# Fitting a nanobody to the toxin RelE

How does a protein grip a surface where oily and charged groups lie side by side? This site on the bacterial addiction module toxin RelE mixes hydrophobic and aromatic side chains with polar ones and exposed backbone. A binder must cover the first kind without stranding the second.

Target sequence: MKLEFIYYSTRVERVILGLPKDLLTDFFAVQKMMIENGPNLGLPYTRAMGDGLFEIRLEAKDNIARVFYCTFKKSNIVILHSFIKKTRTTPDRELQLAKKRLKEVKQNG

Starting nanobody: EVQLVESGGGLVQTGDSLRLSCAASGSLLAVVWMAWFRQAPGKQRELVARVFPLNITDYADFAKVRFTISRDTAKQTVYLQMSSLRPEDTAVYYCAVKTLRNDYWGQGTQVTVSS

In silico complex, binder last:
Amino acid sequence: MKLEFIYYSTRVERVILGLPKDLLTDFFAVQKMMIENGPNLGLPYTRAMGDGLFEIRLEAKDNIARVFYCTFKKSNIVILHSFIKKTRTTPDRELQLAKKRLKEVKQNG
Amino acid sequence: EVQLVESGGGLVQTGDSLRLSCAASGSLLAVVWMAWFRQAPGKQRELVARVFPLNITDYADFAKVRFTISRDTAKQTVYLQMSSLRPEDTAVYYCAVKTLRNDYWGQGTQVTVSS
Repeated sequence: MKLEFIYYSTRVERVILGLPKDLLTDFFAVQKMMIENGPNLGLPYTRAMGDGLFEIRLEAKDNIARVFYCTFKKSNIVILHSFIKKTRTTPDRELQLAKKRLKEVKQNG
Repeated sequence: EVQLVESGGGLVQTGDSLRLSCAASGSLLAVVWMAWFRQAPGKQRELVARVFPLNITDYADFAKVRFTISRDTAKQTVYLQMSSLRPEDTAVYYCAVKTLRNDYWGQGTQVTVSS
């Protein structure tokens, strides 16, 4: 397995597995594309957020979600945080949580 | 500090089933895989099975039909369901967890299969 998806915690993993079915299906599709083409697909699928933070953009008929991630040791995607998007903009608390976890992953170990 | 605690080992007869459990104390962060290994007397430690995020699994050839690895992420616990046990399965079974930064090992649980 070339590119490995790893979850910040088991809680983050459970959040992903608990996404509405249409969003979870979209996540698996994007995951497959990332495994085949690399971690930085670009819009509309992913976006760089600066300072090593990235987002996967999930969109289905009735739901939108964002999944924040970083890369680690070139072959690892670390999923940091996920949320269902209920407003046009990402709430600051979601972004700050992802940034905190990014810092923790980059400094710990 | 994370510690892994195995349970469920014991003495059983050929053909029996046995379920091993391994629970992590402390928080596991960024888990790459959880696994079971075994070591029989006079042999090297060998992989039995491991589970990756989203329940993707990998089995040694000898385990593929008779053993099932699973986990409970809420409890940070990994299981090994062993069926149709044979004397050749007699070994100390070790739980292992690989994270991005550290590898963790349990102290092992003895499984003995009598004829």

Numbering runs sequentially along each chain, without an antibody scheme. All structures and outcomes here come from comparing computed models, and none is measured.

The nanobody's three binding loops, CDR1 to CDR3, all touch RelE. From its framework, Arg71 forms a salt bridge with RelE's Glu13, and Thr73 meets RelE's Thr10 and Arg14. Each mutant is built on the working design, the best so far, and its mutations are kept only if it improves on that design.

## Leu28Phe and Ala30Phe

In CDR1, Leu28 grazes RelE's Tyr8 and Ser9, while Ala30 makes backbone hydrogen bonds with RelE's Tyr7 and Tyr8. What happens when both become aromatic?

Prediction: This mutant is expected to be a stronger binder and becomes the working design. Phe28 makes no lasting contact. Phe30 gives up the hydrogen bonds but rests against RelE's Tyr8, Val105, Asn108 and Gly109, and the nanobody's Pro53 now touches RelE's Glu13. The added buried surface may explain the gain, though neither mutation is tested alone.

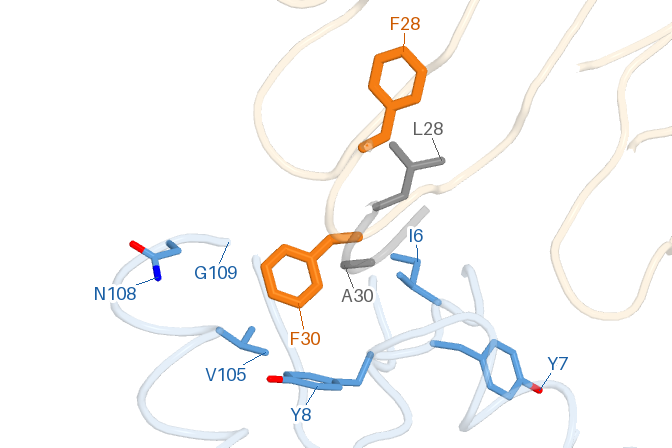
Ala30Phe and Leu28Phe, with old side chains gray, new ones orange, and RelE residues including Tyr8, Val105 and Asn108 blue. In every panel, a dashed line is a polar contact in that particular model; some don't hold up in repeat predictions, and the text doesn't count them.

## Phe30Gly and Leu54Phe

Phe30 covers RelE's Tyr8 and Val105. Leu54, in CDR2, nestles among RelE's Tyr7, Glu13, Leu17 and Phe28. Can one position lose a ring while the other gains one?

Prediction: A much weaker binder is expected, and no reliable complex emerges. Glycine removes the packing side chain, and phenylalanine may be too rigid for leucine's space.

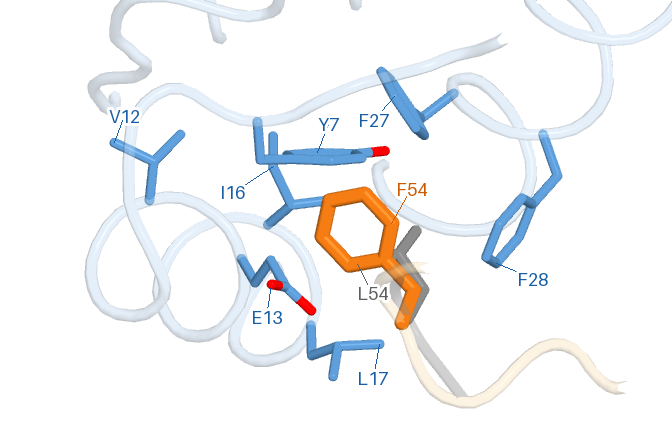
Leu54Phe laid onto the earlier pose, near RelE's Tyr7, Leu17 and Phe28.

## Pro53Asn and Arg101Asn

CDR2's Pro53 leans on RelE's Tyr7 and Glu13. CDR3's Arg101 lies against RelE's Asn108 and Gly109, hydrogen bonding to the Asn108 backbone. Will asparagines serve?

Prediction: The mutant is expected to bind far more weakly, with its position unresolved. Proline restricts the backbone, so losing it may loosen CDR2, and asparagine lacks arginine's reach.

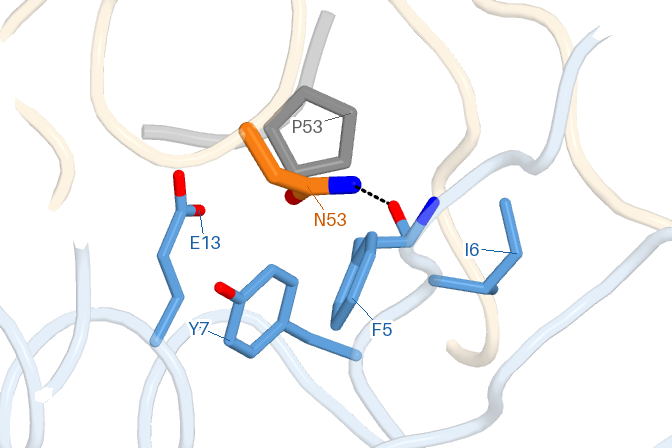
Pro53Asn beside RelE's Tyr7 and Glu13.

## Phe30Thr and Pro53Tyr

Phe30 touches RelE's Tyr8, and Pro53 the neighboring Tyr7. What if the aromatic ring moves from CDR1 to CDR2?

Prediction: Expect a much weaker binder, with no dependable pose. Threonine offers less nonpolar surface, and tyrosine probably cannot reproduce proline's compact turn.

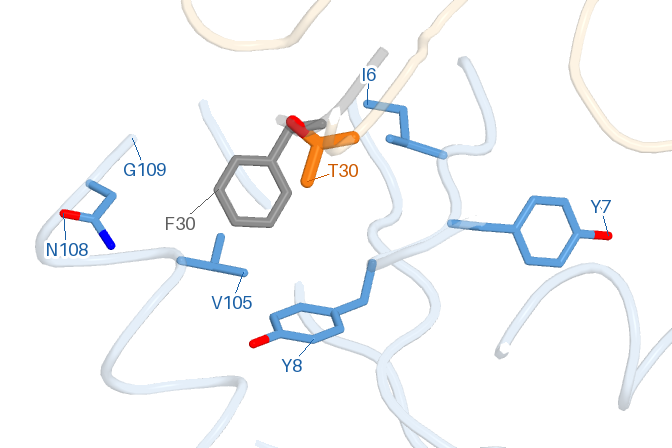
Phe30Thr near RelE's Tyr8, Val105 and Asn108.

## Phe52Met and Leu100Arg

CDR2's Phe52 only brushes RelE's Glu4. CDR3's Leu100 contacts RelE's Ile6, Phe72, Asn76 and Gly109. How do longer, flexible side chains fare?

Prediction: Far weaker binding is expected, and the model cannot place the nanobody with confidence. Burying arginine's charge against Ile6 and Phe72 is a plausible cost.

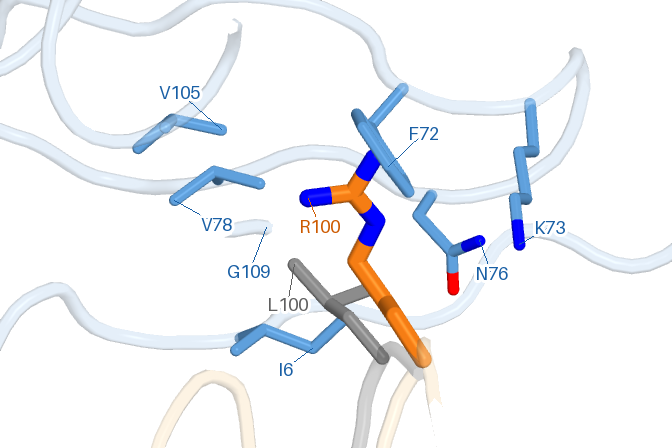
Leu100Arg laid onto the earlier pose, near RelE's Ile6 and Phe72.

## Pro53Lys and Arg101Ser

Pro53 touches RelE's acidic Glu13, and Arg101 reaches RelE's Asn108. Does shifting a positive charge to CDR2 help?

Prediction: This should be a much weaker binder, lacking a settled pose. Any attraction to Glu13 seemingly fails to offset losing the proline, the arginine or both.

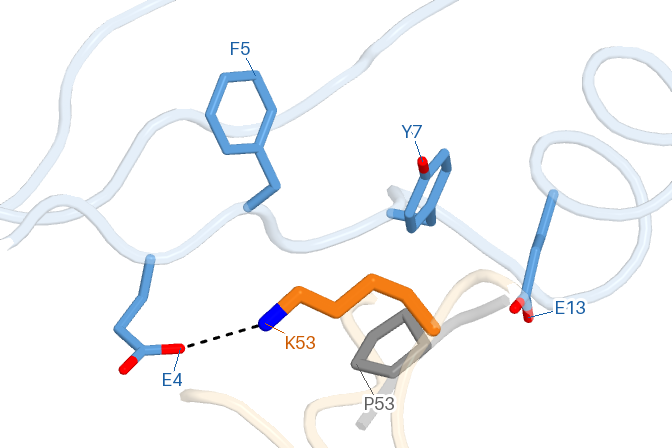
Pro53Lys near RelE's Glu4, Tyr7 and Glu13.

## Pro53Tyr and Leu100Tyr

Pro53 sits on RelE's Tyr7, and Leu100 on RelE's Ile6 and Phe72. Can tyrosines pair with these aromatic neighbors?

Prediction: The mutant is expected to be a far weaker binder, and its placement is uncertain. A nearby ring does not guarantee room for another, so crowding is one possible cause.

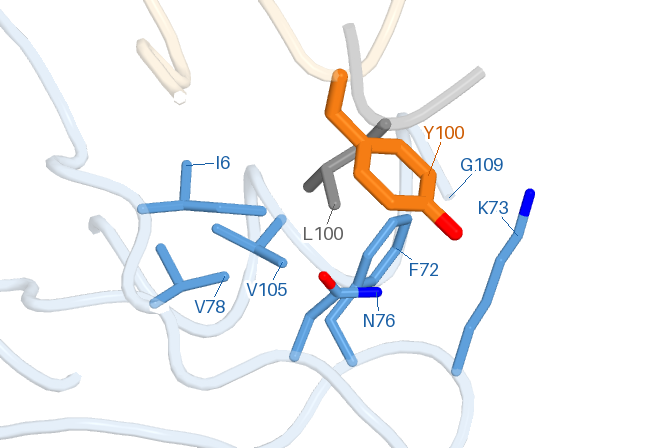
Leu100Tyr near RelE's Ile6, Phe72 and Val78.

## Leu54Phe and Leu100Val

Leu54 meets RelE's Leu17 and Phe28, while Leu100 meets RelE's Ile6 and Phe72. Is staying hydrophobic enough?

Prediction: Much weaker binding is expected, without a trustworthy complex. Shape probably matters too, since phenylalanine is broader than leucine and valine is shorter.

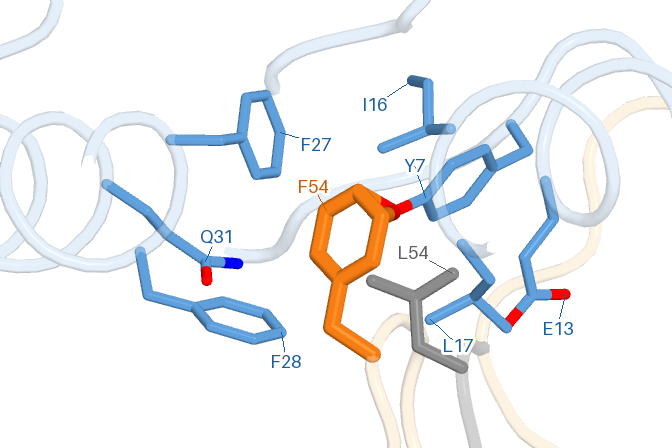
Leu54Phe among RelE's Tyr7, Leu17 and Phe28.

## Leu54Glu and Leu100Arg

These same leucines cover RelE's Leu17 and Ile6, respectively. What do charges do there?

Prediction: The model finds no convincing pose and expects a far weaker binder. Both charges would probably have to shed water against oily surfaces, and the new glutamate would approach RelE's Glu13.

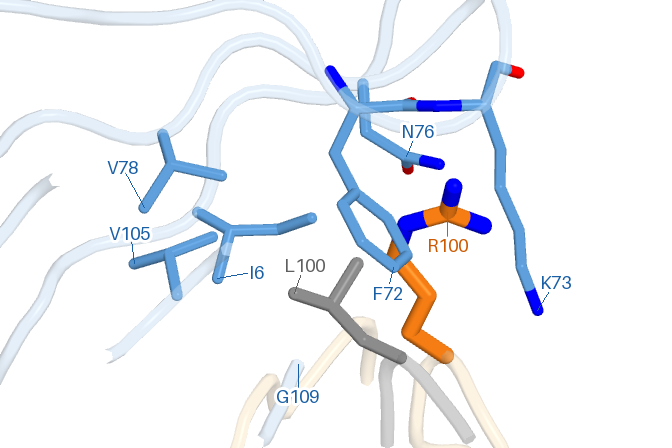
Leu100Arg laid onto the earlier pose, beside RelE's Ile6, Phe72 and Asn76.

## Phe52Tyr and Pro53Leu

Phe52 skims RelE's Glu4, and Pro53 contacts RelE's Tyr7 and Glu13. How does CDR2 take an added hydroxyl and a leucine?

Prediction: A much weaker binder is expected, with no clear docking position. Leucine keeps proline's nonpolar character but lacks its backbone constraint, which may be what counts.

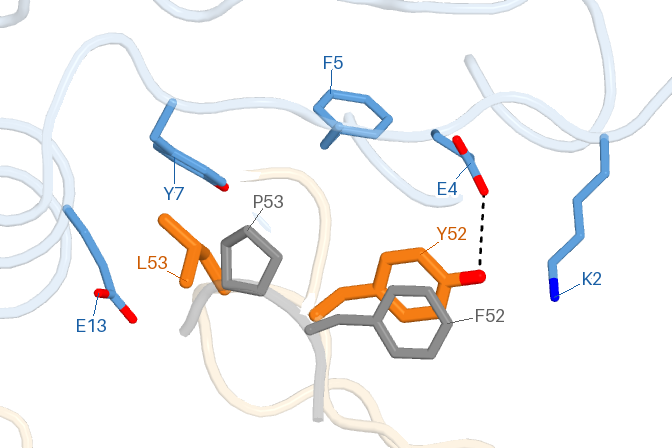
Pro53Leu and Phe52Tyr near RelE's Glu4, Tyr7 and Glu13.

## Val32Leu and Phe52Asn

CDR1's Val32 rests on RelE's Ile6, and Phe52 lies at the fringe by RelE's Glu4. What if the first grows and the second turns polar?

Prediction: This mutant is expected to be a weaker binder. Both positions keep their partners, but the pose shifts. CDR1 gains hydrogen bonds to RelE's Thr10 and Arg11, while Leu54 loses its hold on RelE's Tyr7 and its backbone bond to Glu13. The trade appears unfavorable.

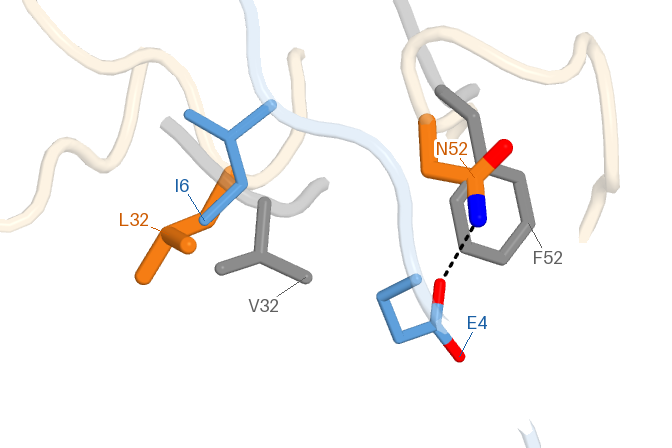
Val32Leu and Phe52Asn with RelE's Glu4 and Ile6.

## Pro53Lys and Leu54Asn

Both CDR2 residues press against RelE's Tyr7 and Glu13. Could polar side chains engage these partners?

Prediction: Binding is expected to be far weaker, and no pose is credible. The loop loses its proline and much of its nonpolar surface, either of which could be responsible.

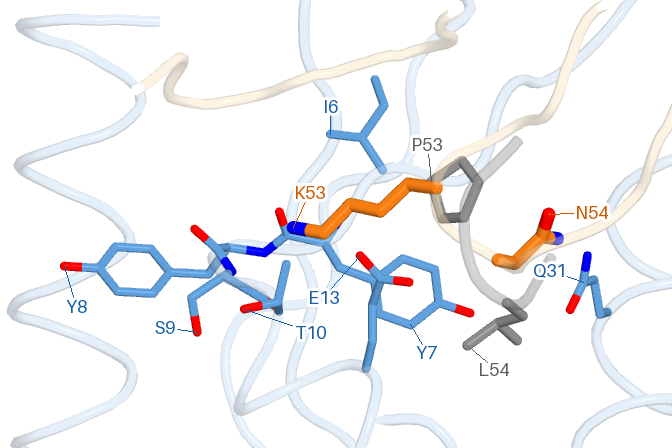
Leu54Asn and Pro53Lys laid onto the earlier pose, near RelE's Tyr7 and Glu13.

## Val32Tyr and Leu54His

Val32 touches RelE's Ile6, and Leu54 lies among RelE's Tyr7, Leu17 and Phe28. What do rings that can hydrogen bond offer?

Prediction: They are expected to make a weaker binder. Tyr32 adds contact with RelE's Glu4 and bonds to Asn76, His54 bonds to RelE's Tyr7, and Phe30 regains its backbone bonds. However, Pro53 and Leu100 lose some packing, and burying polar groups may cost more than the bonds repay.

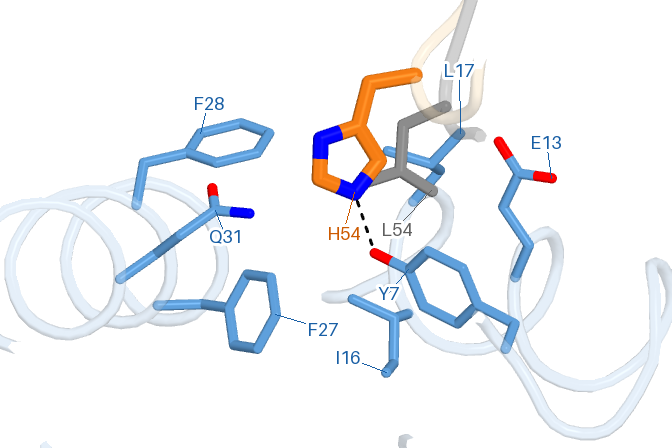
Leu54His among RelE's Tyr7, Glu13, Leu17 and Phe28.

## Phe30Ser and Val32Met

Phe30 spans RelE's Tyr8 and Val105, while Val32 meets RelE's Ile6. Can bulk move along CDR1?

Prediction: Expect a much weaker binder, whose position remains undetermined. Serine is polar and cannot cover the same surface, and methionine may overfill valine's space.

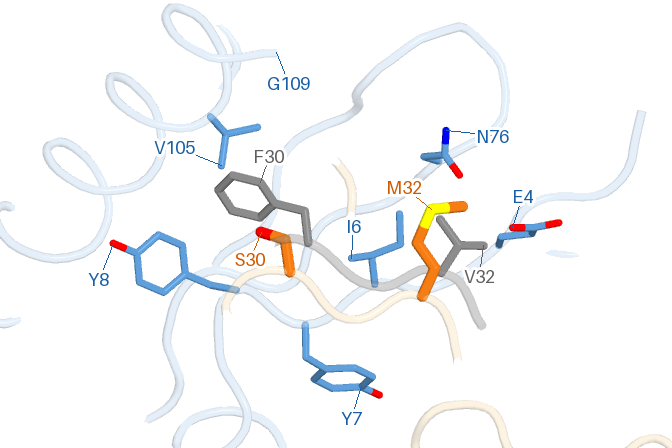
Phe30Ser and Val32Met near RelE's Ile6, Tyr8 and Val105.

## Leu54Met and Arg101Phe

Leu54 contacts RelE's Tyr7, Glu13, Leu17 and Phe28, and Arg101 bonds to the backbone of RelE's Asn108. What follows from a flexible chain at one and a ring at the other?

Prediction: A stronger binder is expected, and it becomes the working design. Met54 keeps leucine's partners and also reaches RelE's Ile16. Phe101 gives up the hydrogen bond but lies against RelE's Phe72 and Asn108, while Leu29 settles onto RelE's Tyr8 and Ser9. Fuller nonpolar packing is a likely reason, though the credit cannot be divided.

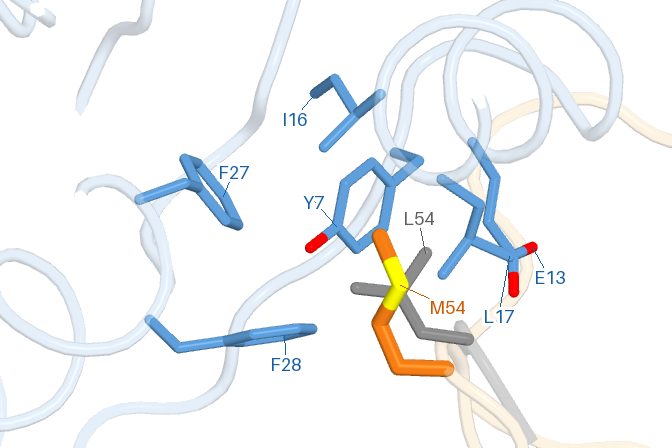
Leu54Met among RelE's Tyr7, Ile16, Leu17 and Phe28.

## Phe52Thr and Asp58Glu

Neither Phe52 nor Asp58, both in CDR2, now touches RelE consistently. Does changing them matter?

Prediction: The mutant is expected to bind more weakly. The new residues make no lasting contacts either, so direct interactions do not explain it. CDR1 gains bonds to RelE's Thr10, but Val32 leaves RelE's Ile6, and Met54 loses Tyr7 and its bond to Glu13. Phe52 may support the loop's shape.

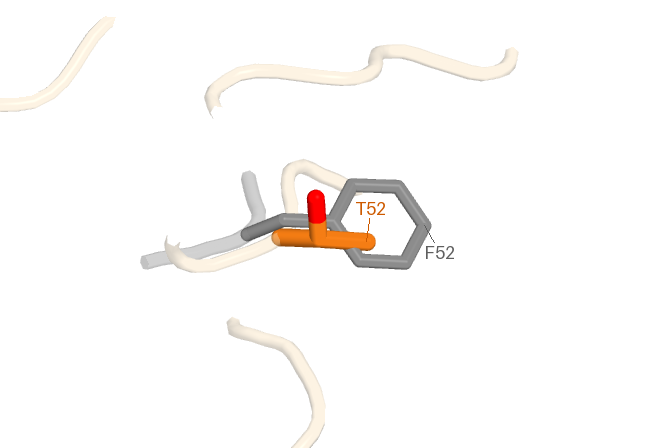
Phe52Thr, with no RelE residue close enough to draw.

## Leu29Ile and Val32Asp

Leu29 lies on RelE's Tyr8 and Ser9, and Val32 on RelE's Ile6. How does CDR1 handle an isomer and an acid?

Prediction: This is expected to be a much weaker binder. Ile29 keeps only Tyr8, and Met54 loses RelE's Ile16. Asp32 still touches Ile6 but sits near RelE's Glu4, suggesting charge repulsion.

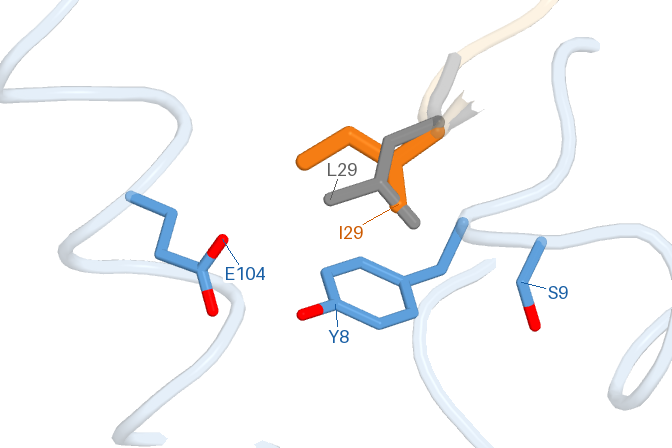
Leu29Ile near RelE's Tyr8, Ser9 and Glu104.

## Phe30Met and Phe101Glu

Phe30 now packs against RelE's Tyr8, Val78 and Val105, with backbone bonds to Tyr7 and Tyr8. Phe101 meets RelE's Phe72 and Asn108. What happens without these rings?

Prediction: Weaker binding is expected. Met30 keeps those contacts and adds RelE's Ile6. Glu101 hydrogen bonds to Asn108 but leaves Phe72, and Met54 slips from RelE's Glu13 side chain and Ile16. The lost packing may outweigh the new bond.

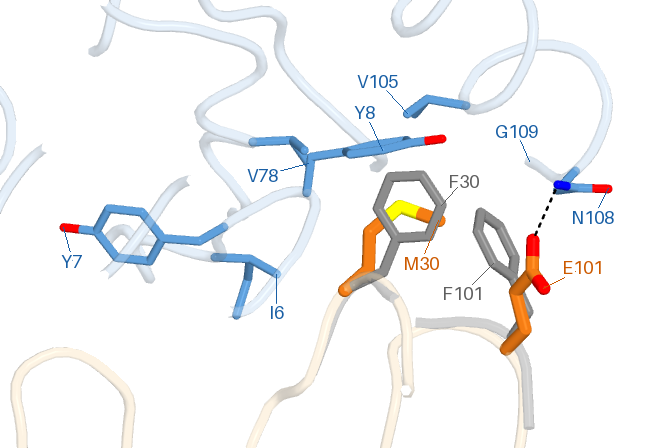
Phe30Met and Phe101Glu near RelE's Tyr8, Val78, Val105 and Asn108.

## What RelE asks of a binder

The best design carries Leu28Phe, Ala30Phe, Leu54Met and Arg101Phe. It is expected to be a much stronger binder than the starting nanobody, with moderate confidence in its modelled interface.

Final nanobody: EVQLVESGGGLVQTGDSLRLSCAASGSFLFVVWMAWFRQAPGKQRELVARVFPMNITDYADFAKVRFTISRDTAKQTVYLQMSSLRPEDTAVYYCAVKTLFNDYWGQGTQVTVSS

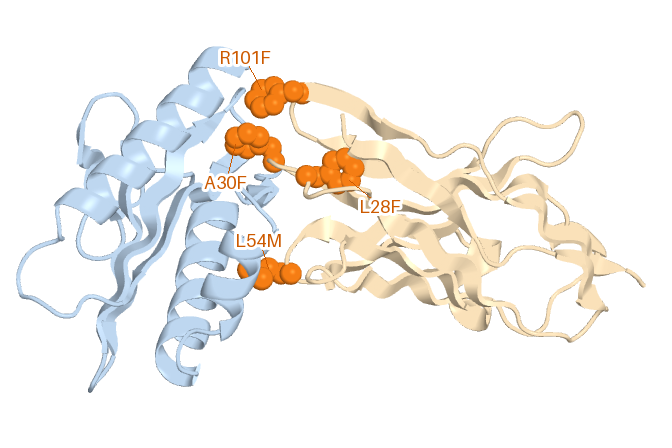
The final complex, with RelE pale blue, the nanobody pale orange and its changed side chains as orange spheres.

The predictions favor well-fitted nonpolar side chains on all three loops. In CDR1, they favor Leu29 on RelE's Tyr8, a large Phe30 on RelE's Tyr8, Val78 and Val105, and a compact Val32 on RelE's Ile6. In CDR2, they favor keeping Phe52 and Pro53, with a flexible Met54 reaching RelE's Ile16, Leu17 and Phe28. In CDR3, they favor Leu100 and Phe101 against RelE's Phe72.

Polar anchors accompany this packing: backbone bonds to RelE's Tyr7, Tyr8 and Glu13, the Arg71 salt bridge, and Thr73's bond to RelE's Arg14.

The predictions disfavor replacing Pro53, small polar residues at 30, rings or polar groups at 54, and charges at 32 or 100. Because every mutant changes two residues, each of these preferences remains an inference.